# Nanobody variants against aspartate 1-decarboxylase

The target was bacterial aspartate 1-decarboxylase.

Target sequence: MLFQILKSKIHRALVTDANVDYEGSVTLDLDLMEAAGLMTHEMVHIWDVTTGDRLYTYVMLPAPRGSGTVCINGSAAHRIKKGHIVILTSFVNLTLEEYKTHKAKKVLVDKNNKIVKVKEE

Starting nanobody, numbered sequentially: QVQLQESGGGLVQAGGSLRLSCAASGSIFNIIIMDWDRQAPGKQRELVATITSDGRTYYADSVKGRFTISRDNAKNTVYLQMNSLKPEDTAVYYCNALAWVTKRVAERYWGQGTQVTVSS

Folding the sequences together gives this model.
């Protein structure tokens, strides 16, 4: 039996751009991807703190390290706009045995999406 | 606690060079990333250069080709070599590092900053 468990969370990141006309995805600073354990094309949920909206998409090829990029591409940009605050979450399917030693990565950022703290819990 | 100590700032004429140093000390398991940021009066702080623990680097477009970040792992020290300096490089330069301070917690630490002034 597999359980869907939180793998990582990027807490309260600033949306730096939103482009309706691009292929649906989210483009992230490579620092954020590495801290959250996110791979290109991995599914990610986006919870908009500003509006209460929730959606999911996939992670695009990385933006440059240290850029602070959180760019919403495609139809999600009708809902999630530049300047919004979002939580990005990812999940992993674990057996009960794997769950017993699992620790989720929680990434906290400042107003420029620079990583302030990473916790594994 | 992790402490960062910058040095090497000062006054230089346009076209000149400076080398900034940042030494890290304290309770560190592993430094993940060391950065140089800068803030000019009335402007937002901006990233200048990044170096990861395995030596990968990134530079802001405004300094690419003129600045070089490097590290000495034995000394826990990061350097910023700044060549071909321009008046627009005038700012307070801040060293900062993301470091594992326990096996499960990493935090970002900031130095106090060092003034770089480039005169015409």

Every structure and binding outcome below came from computational prediction rather than measurement.

## CDR3 and the target's C-terminal strand

The first variant made two swaps in the binder's CDR3: E to Y at position 107 and R to K at position 108. E107 had formed a salt bridge with target K117. R108 had lain against target K114 and V116 and hydrogen-bonded to the backbone of I115 and V116. Predicted binding was greatly reduced, and the variant was dropped. It had no reliable placement on the target, and either swap could have been responsible.

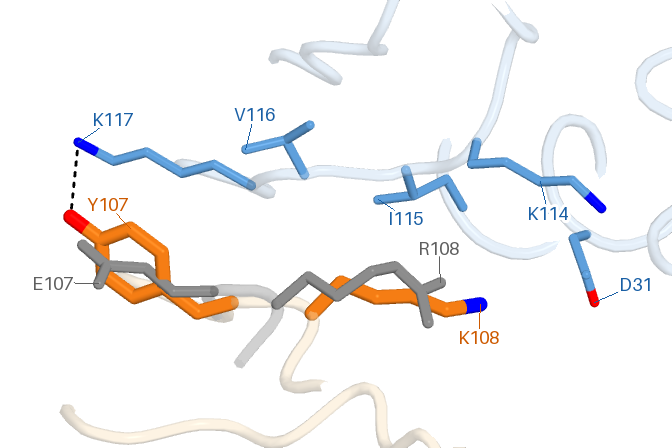
E to Y at 107 and R to K at 108 near target K114 to K117, with old side chains gray, new ones orange and target residues blue. The close-ups each come from a single predicted structure, whose polar contacts are dashed; a bond that most other predictions lack is treated as absent in the text.

Next came A to W at position 106 and R to W at position 108. A106 had paired with target V118, backbone to backbone, and R108 likewise with V116. Again, predicted binding was sharply reduced. No trustworthy complex emerged, perhaps because bulky rings interfered with this strand-like pairing.

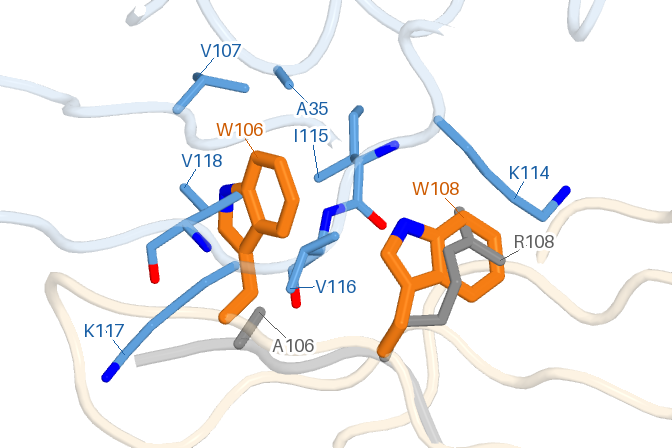
A to W at 106 and R to W at 108, overlaid on the earlier pose beside target K114 to V118.

Another variant combined I to K at position 32, in CDR1, with E to L at position 107. I32 had no lasting target contact, while E107 held the salt bridge to target K117. Predicted binding improved, and this became the parent sequence, the base for further swaps. K32 made no lasting contact either, and L107 rested against K117, plausibly on the hydrocarbon part of the lysine. Binder W100 gained contact with target V118, while binder V105 loosened from K117. The salt bridge was evidently dispensable, though neither swap could be credited alone.

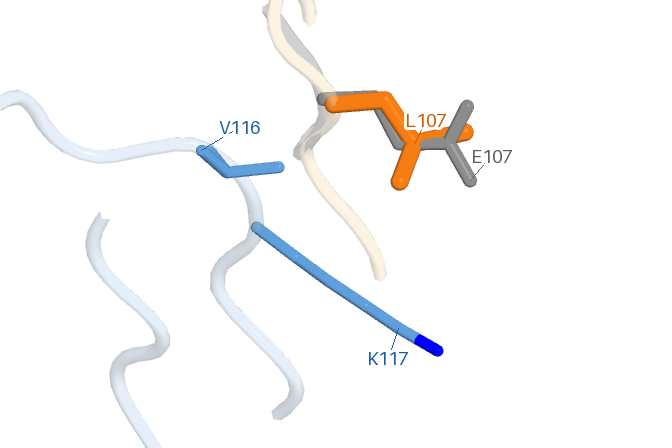
E to L at 107, with target V116 and K117.

## The CDR2 and CDR3 contact patches

Y to W at position 58 was paired with L to W at position 98. In CDR2, Y58 had leaned on target P64 and R65; in CDR3, L98 had touched target I115. The pair greatly reduced predicted binding and was set aside. The complex became uncertain, possibly because one or both tryptophans lacked room.

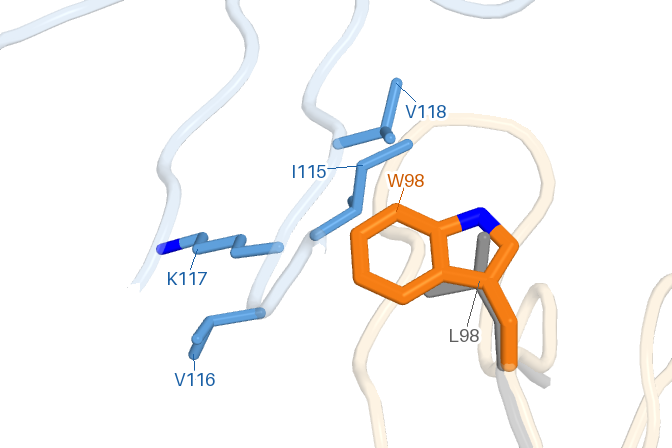
L to W at 98, overlaid on the earlier pose beside target I115 to V118.

V to E at position 105 replaced a residue that only grazed target K117, V118 and K119. Predicted binding was essentially unchanged, so the parent sequence stayed. E105 did form a salt bridge with K117, but exposed charge pairs often gain little because both partners must give up water.

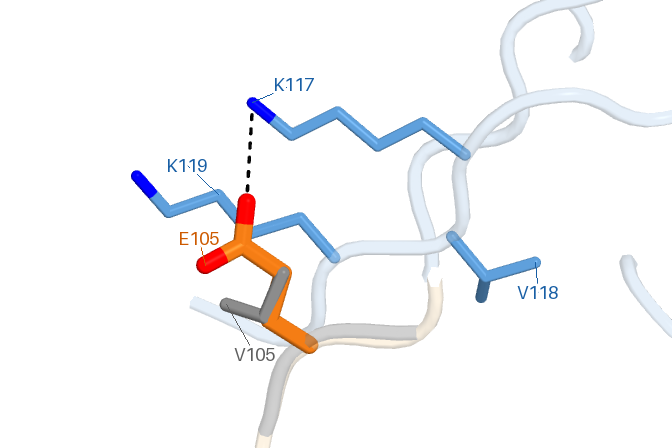
V to E at 105, with target K117, V118 and K119.

The following variant carried R to K at position 56 and R to F at position 108. R56 had made a salt bridge with target E34 while sitting near the like-charged R65, and R108 had gripped target K114 to V116. Predicted binding was heavily reduced, with no dependable arrangement to inspect. Phenylalanine has no side-chain hydrogen-bond donor to offer that stretch, which may have mattered, although the swap at 56 could also have contributed.

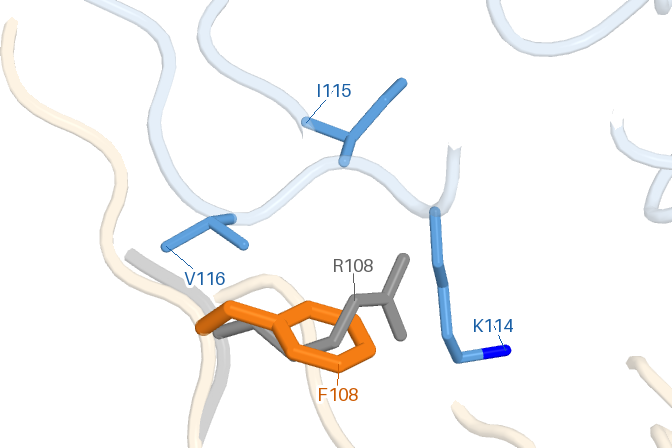
R to F at 108, overlaid on the earlier pose beside target K114, I115 and V116.

T to N at position 50 was then tried with R to K at position 108. T50 had lain against target R65, and R108 had bonded to the target's I115 backbone. The result was a large reduction in predicted binding, and the nanobody could not be placed reliably. Lysine kept the charge at 108, so suspicion fell on the loss of arginine's longer reach and flat guanidinium group.

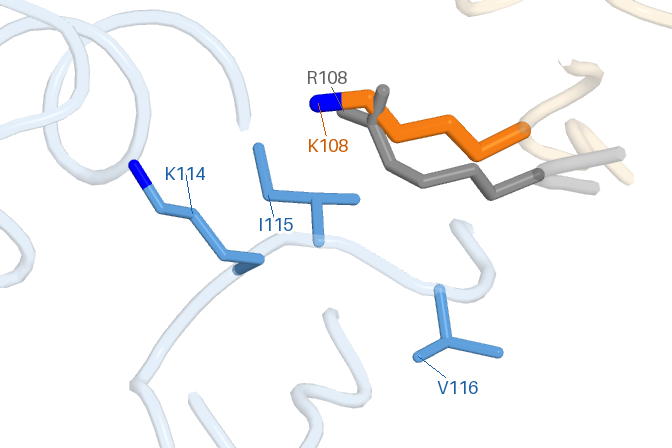
R to K at 108, with target K114, I115 and V116.

R to Y at position 104 removed a positive charge that touched target K103, in a residue whose backbone bonded to target E120. Predicted binding held about level, and the swap was not kept. Y104 contacted both target residues and preserved the backbone bond, suggesting that the main chain mattered more here than the charge.

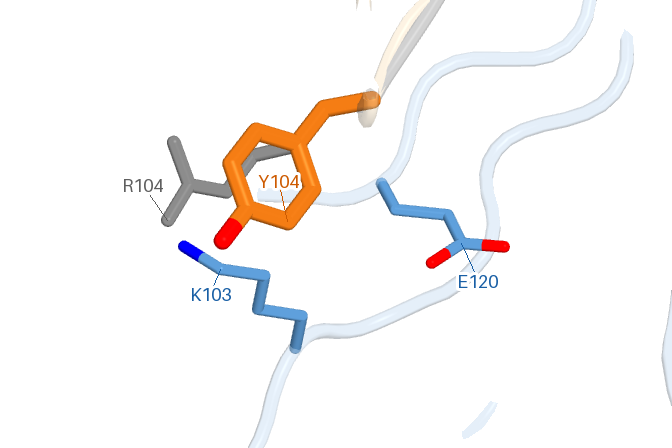
R to Y at 104, with target K103 and E120.

## Around target K114 and R65

N to K at position 96 altered a CDR3 residue that had only brushed target K114. On its own, this swap greatly reduced predicted binding and left no credible complex. Target K114 formed salt bridges with binder D35 and D37, so a nearby lysine might have repelled it or competed for those acids.

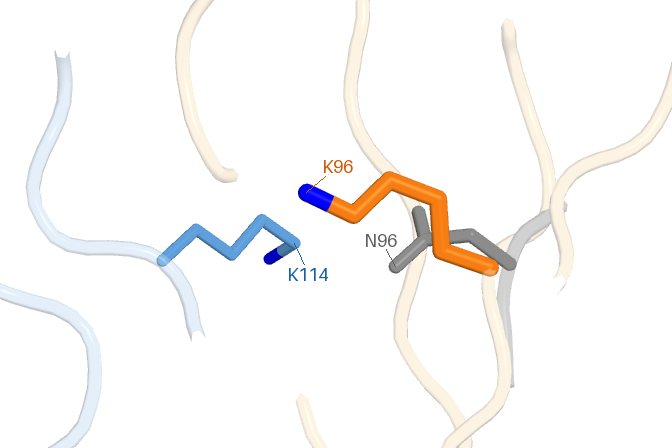
N to K at 96, overlaid on the earlier pose beside target K114.

T to Y at position 52 enlarged a CDR2 residue in faint contact with target R65. Predicted binding was reduced, and T52 was retained. The tyrosine lay against R65 and hydrogen-bonded to it and to target D31, but binder T50 lost its contact with R65. The ring may have gained its interactions by disturbing the surrounding fit.

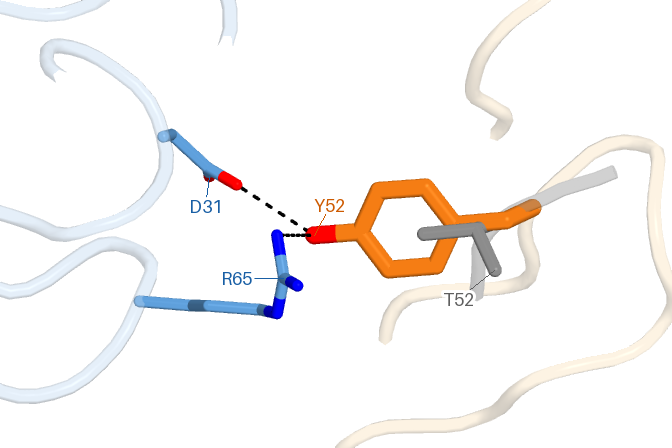
T to Y at 52, with target D31 and R65.

R to S at position 104 came with R to K at position 108. The old arginines had touched target K103 and E120, and target K114 to V116, respectively. Predicted binding was much reduced, and the placement was again unreliable. Since position 104 had tolerated tyrosine, the recurring lysine was the likelier cause, though serine was never tested alone.

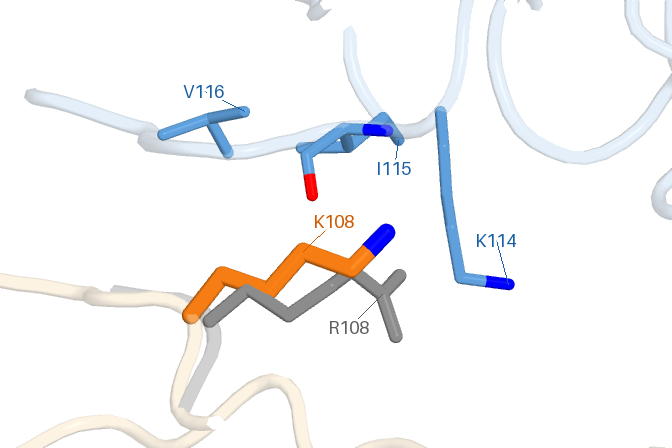
R to K at 108, overlaid on the earlier pose beside target K114, I115 and V116.

R to S at position 56 was combined with V to E at position 105. R56 had paired with target E34 close to the positive R65, and V105 had skimmed target K117 to K119. Together they improved predicted binding, giving a new parent sequence. S56 touched R65 lightly, and E105 formed its salt bridge with K117. Because E105 alone had made little difference, the gain probably came from S56 or the combination, perhaps through relief of repulsion with R65.

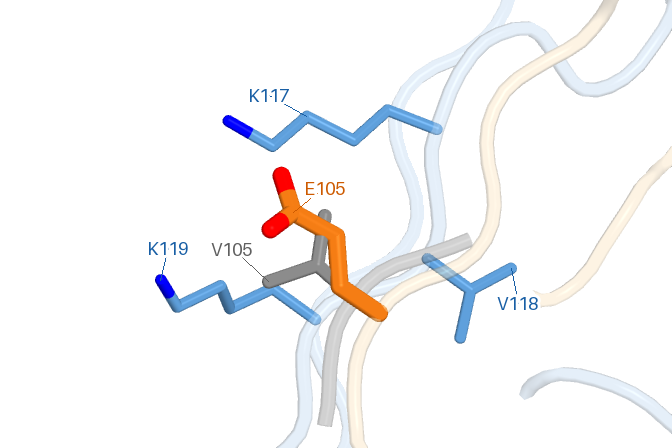
V to E at 105, with target K117, V118 and K119.

Y to L at position 58 accompanied R to K at position 108. Y58 had covered target P64 and R65, while R108 had held target K114 to V116. A steep reduction in predicted binding followed, without a believable complex. Every variant containing K108 had behaved this way, so little could be learned about L58.

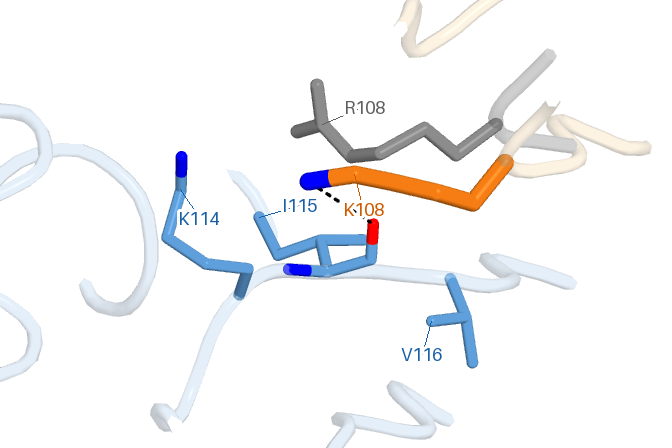
R to K at 108, with target K114, I115 and V116.

## The target's R65 loop and the K114 to K117 stretch

One variant changed CDR2 twice: S to N at position 56 and Y to W at position 58. S56 had been in slight contact with target R65, and Y58 had rested on P64 and R65. Predicted binding was reduced, and neither swap was kept. N56 still only grazed R65, and W58 made only marginal contact with P64 and R65, suggesting that the larger ring fitted this loop less well.

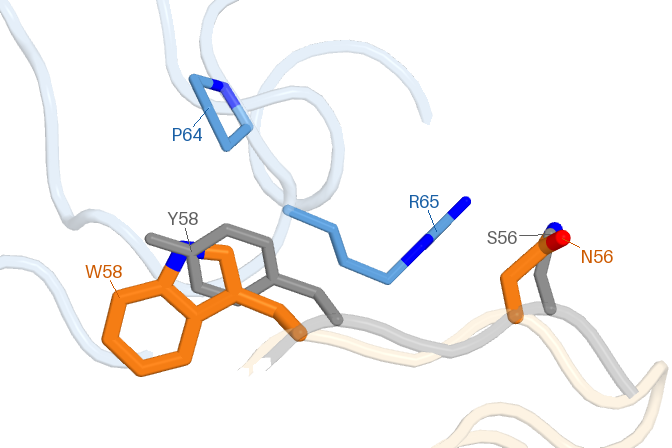
S to N at 56 and Y to W at 58, with target P64 and R65.

T to P at position 50 was tested with L to M at position 107. T50 by then scarcely reached target R65, and L107 lay along target K117. These swaps reduced predicted binding and were discarded. P50 sat against R65 and M107 against K117, so the contacts did not explain the loss. Proline may have strained the binder's own backbone.

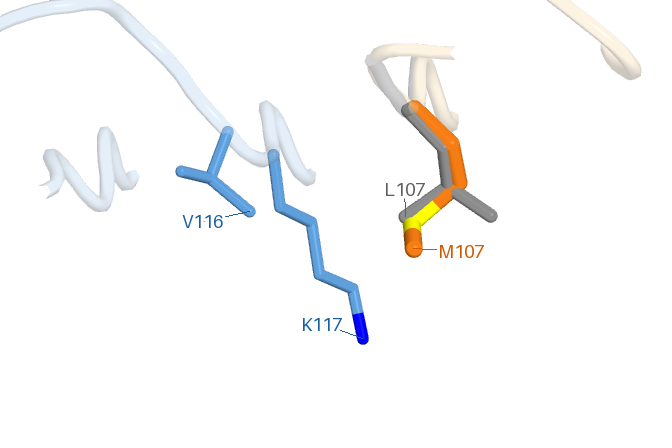
L to M at 107, with target V116 and K117.

Y to N at position 58 removed the ring that lay on target P64 and R65. Predicted binding improved, and the variant became the parent sequence. N58 hydrogen-bonded to the backbone of R65. A small amide that could reach the loop's main chain apparently suited this site better than a broad aromatic surface.

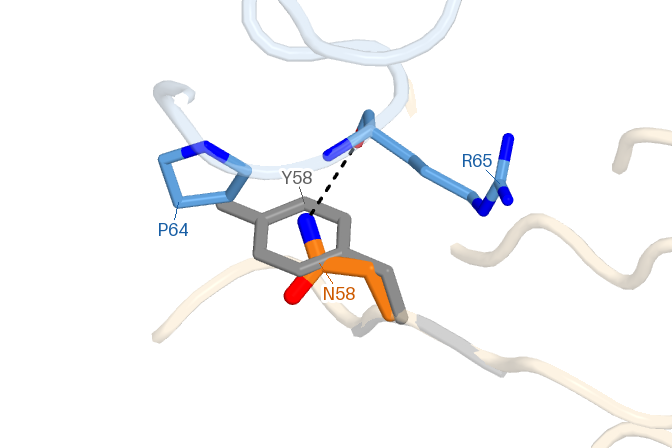
Y to N at 58, with target P64 and R65.

R to E at position 108 reversed a charge beside the positive target K114, in the residue that also bonded to the I115 and V116 backbone. Predicted binding was greatly reduced, and the parent sequence stood. No reliable complex formed despite the seemingly complementary charge. This single swap showed that R108 itself mattered, probably for its shape and hydrogen bonding.

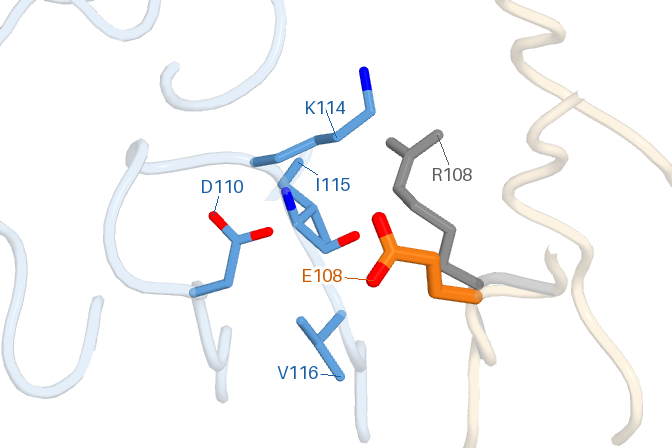
R to E at 108, overlaid on the earlier pose beside target D110, K114, I115 and V116.

## The whole interface

The best design carried I to K at position 32, R to S at 56, Y to N at 58, V to E at 105 and E to L at 107. Its predicted binding was greatly improved over the start, and its interface was modelled with confidence.

Final sequence: QVQLQESGGGLVQAGGSLRLSCAASGSIFNIKIMDWDRQAPGKQRELVATITSDGSTNYADSVKGRFTISRDNAKNTVYLQMNSLKPEDTAVYYCNALAWVTKREALRYWGQGTQVTVSS

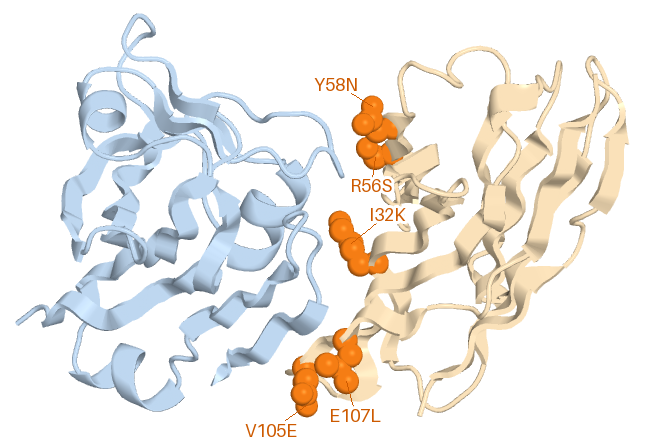
The final complex, with the target pale blue, the binder pale orange and side chains differing from the start as orange spheres.

The predictions favored a CDR3 paired with the target's C-terminal strand, using the backbones of binder positions 104, 106 and 108 against target E120, V118 and V116. Position 108 needed arginine: every variant with K, W, F or E there fared far worse. Binder L98, W100 and L107 supplied nonpolar contact with target I115, V118 and K117, and E105 added a salt bridge to K117 of little benefit alone. Position 104 accepted R or Y.

Binder D35, D37 and W110 surrounded target K114 and were never varied, but the predictions argued against a lysine nearby at binder position 96. At target R65, they favored small, uncharged polar residues: T50, T52, S56 and N58. Extra aromatic bulk was best avoided, since tyrosine at 52 and every variant with tryptophan at 58, 98 or 106 reduced predicted binding, although those tryptophans were only tested alongside other swaps.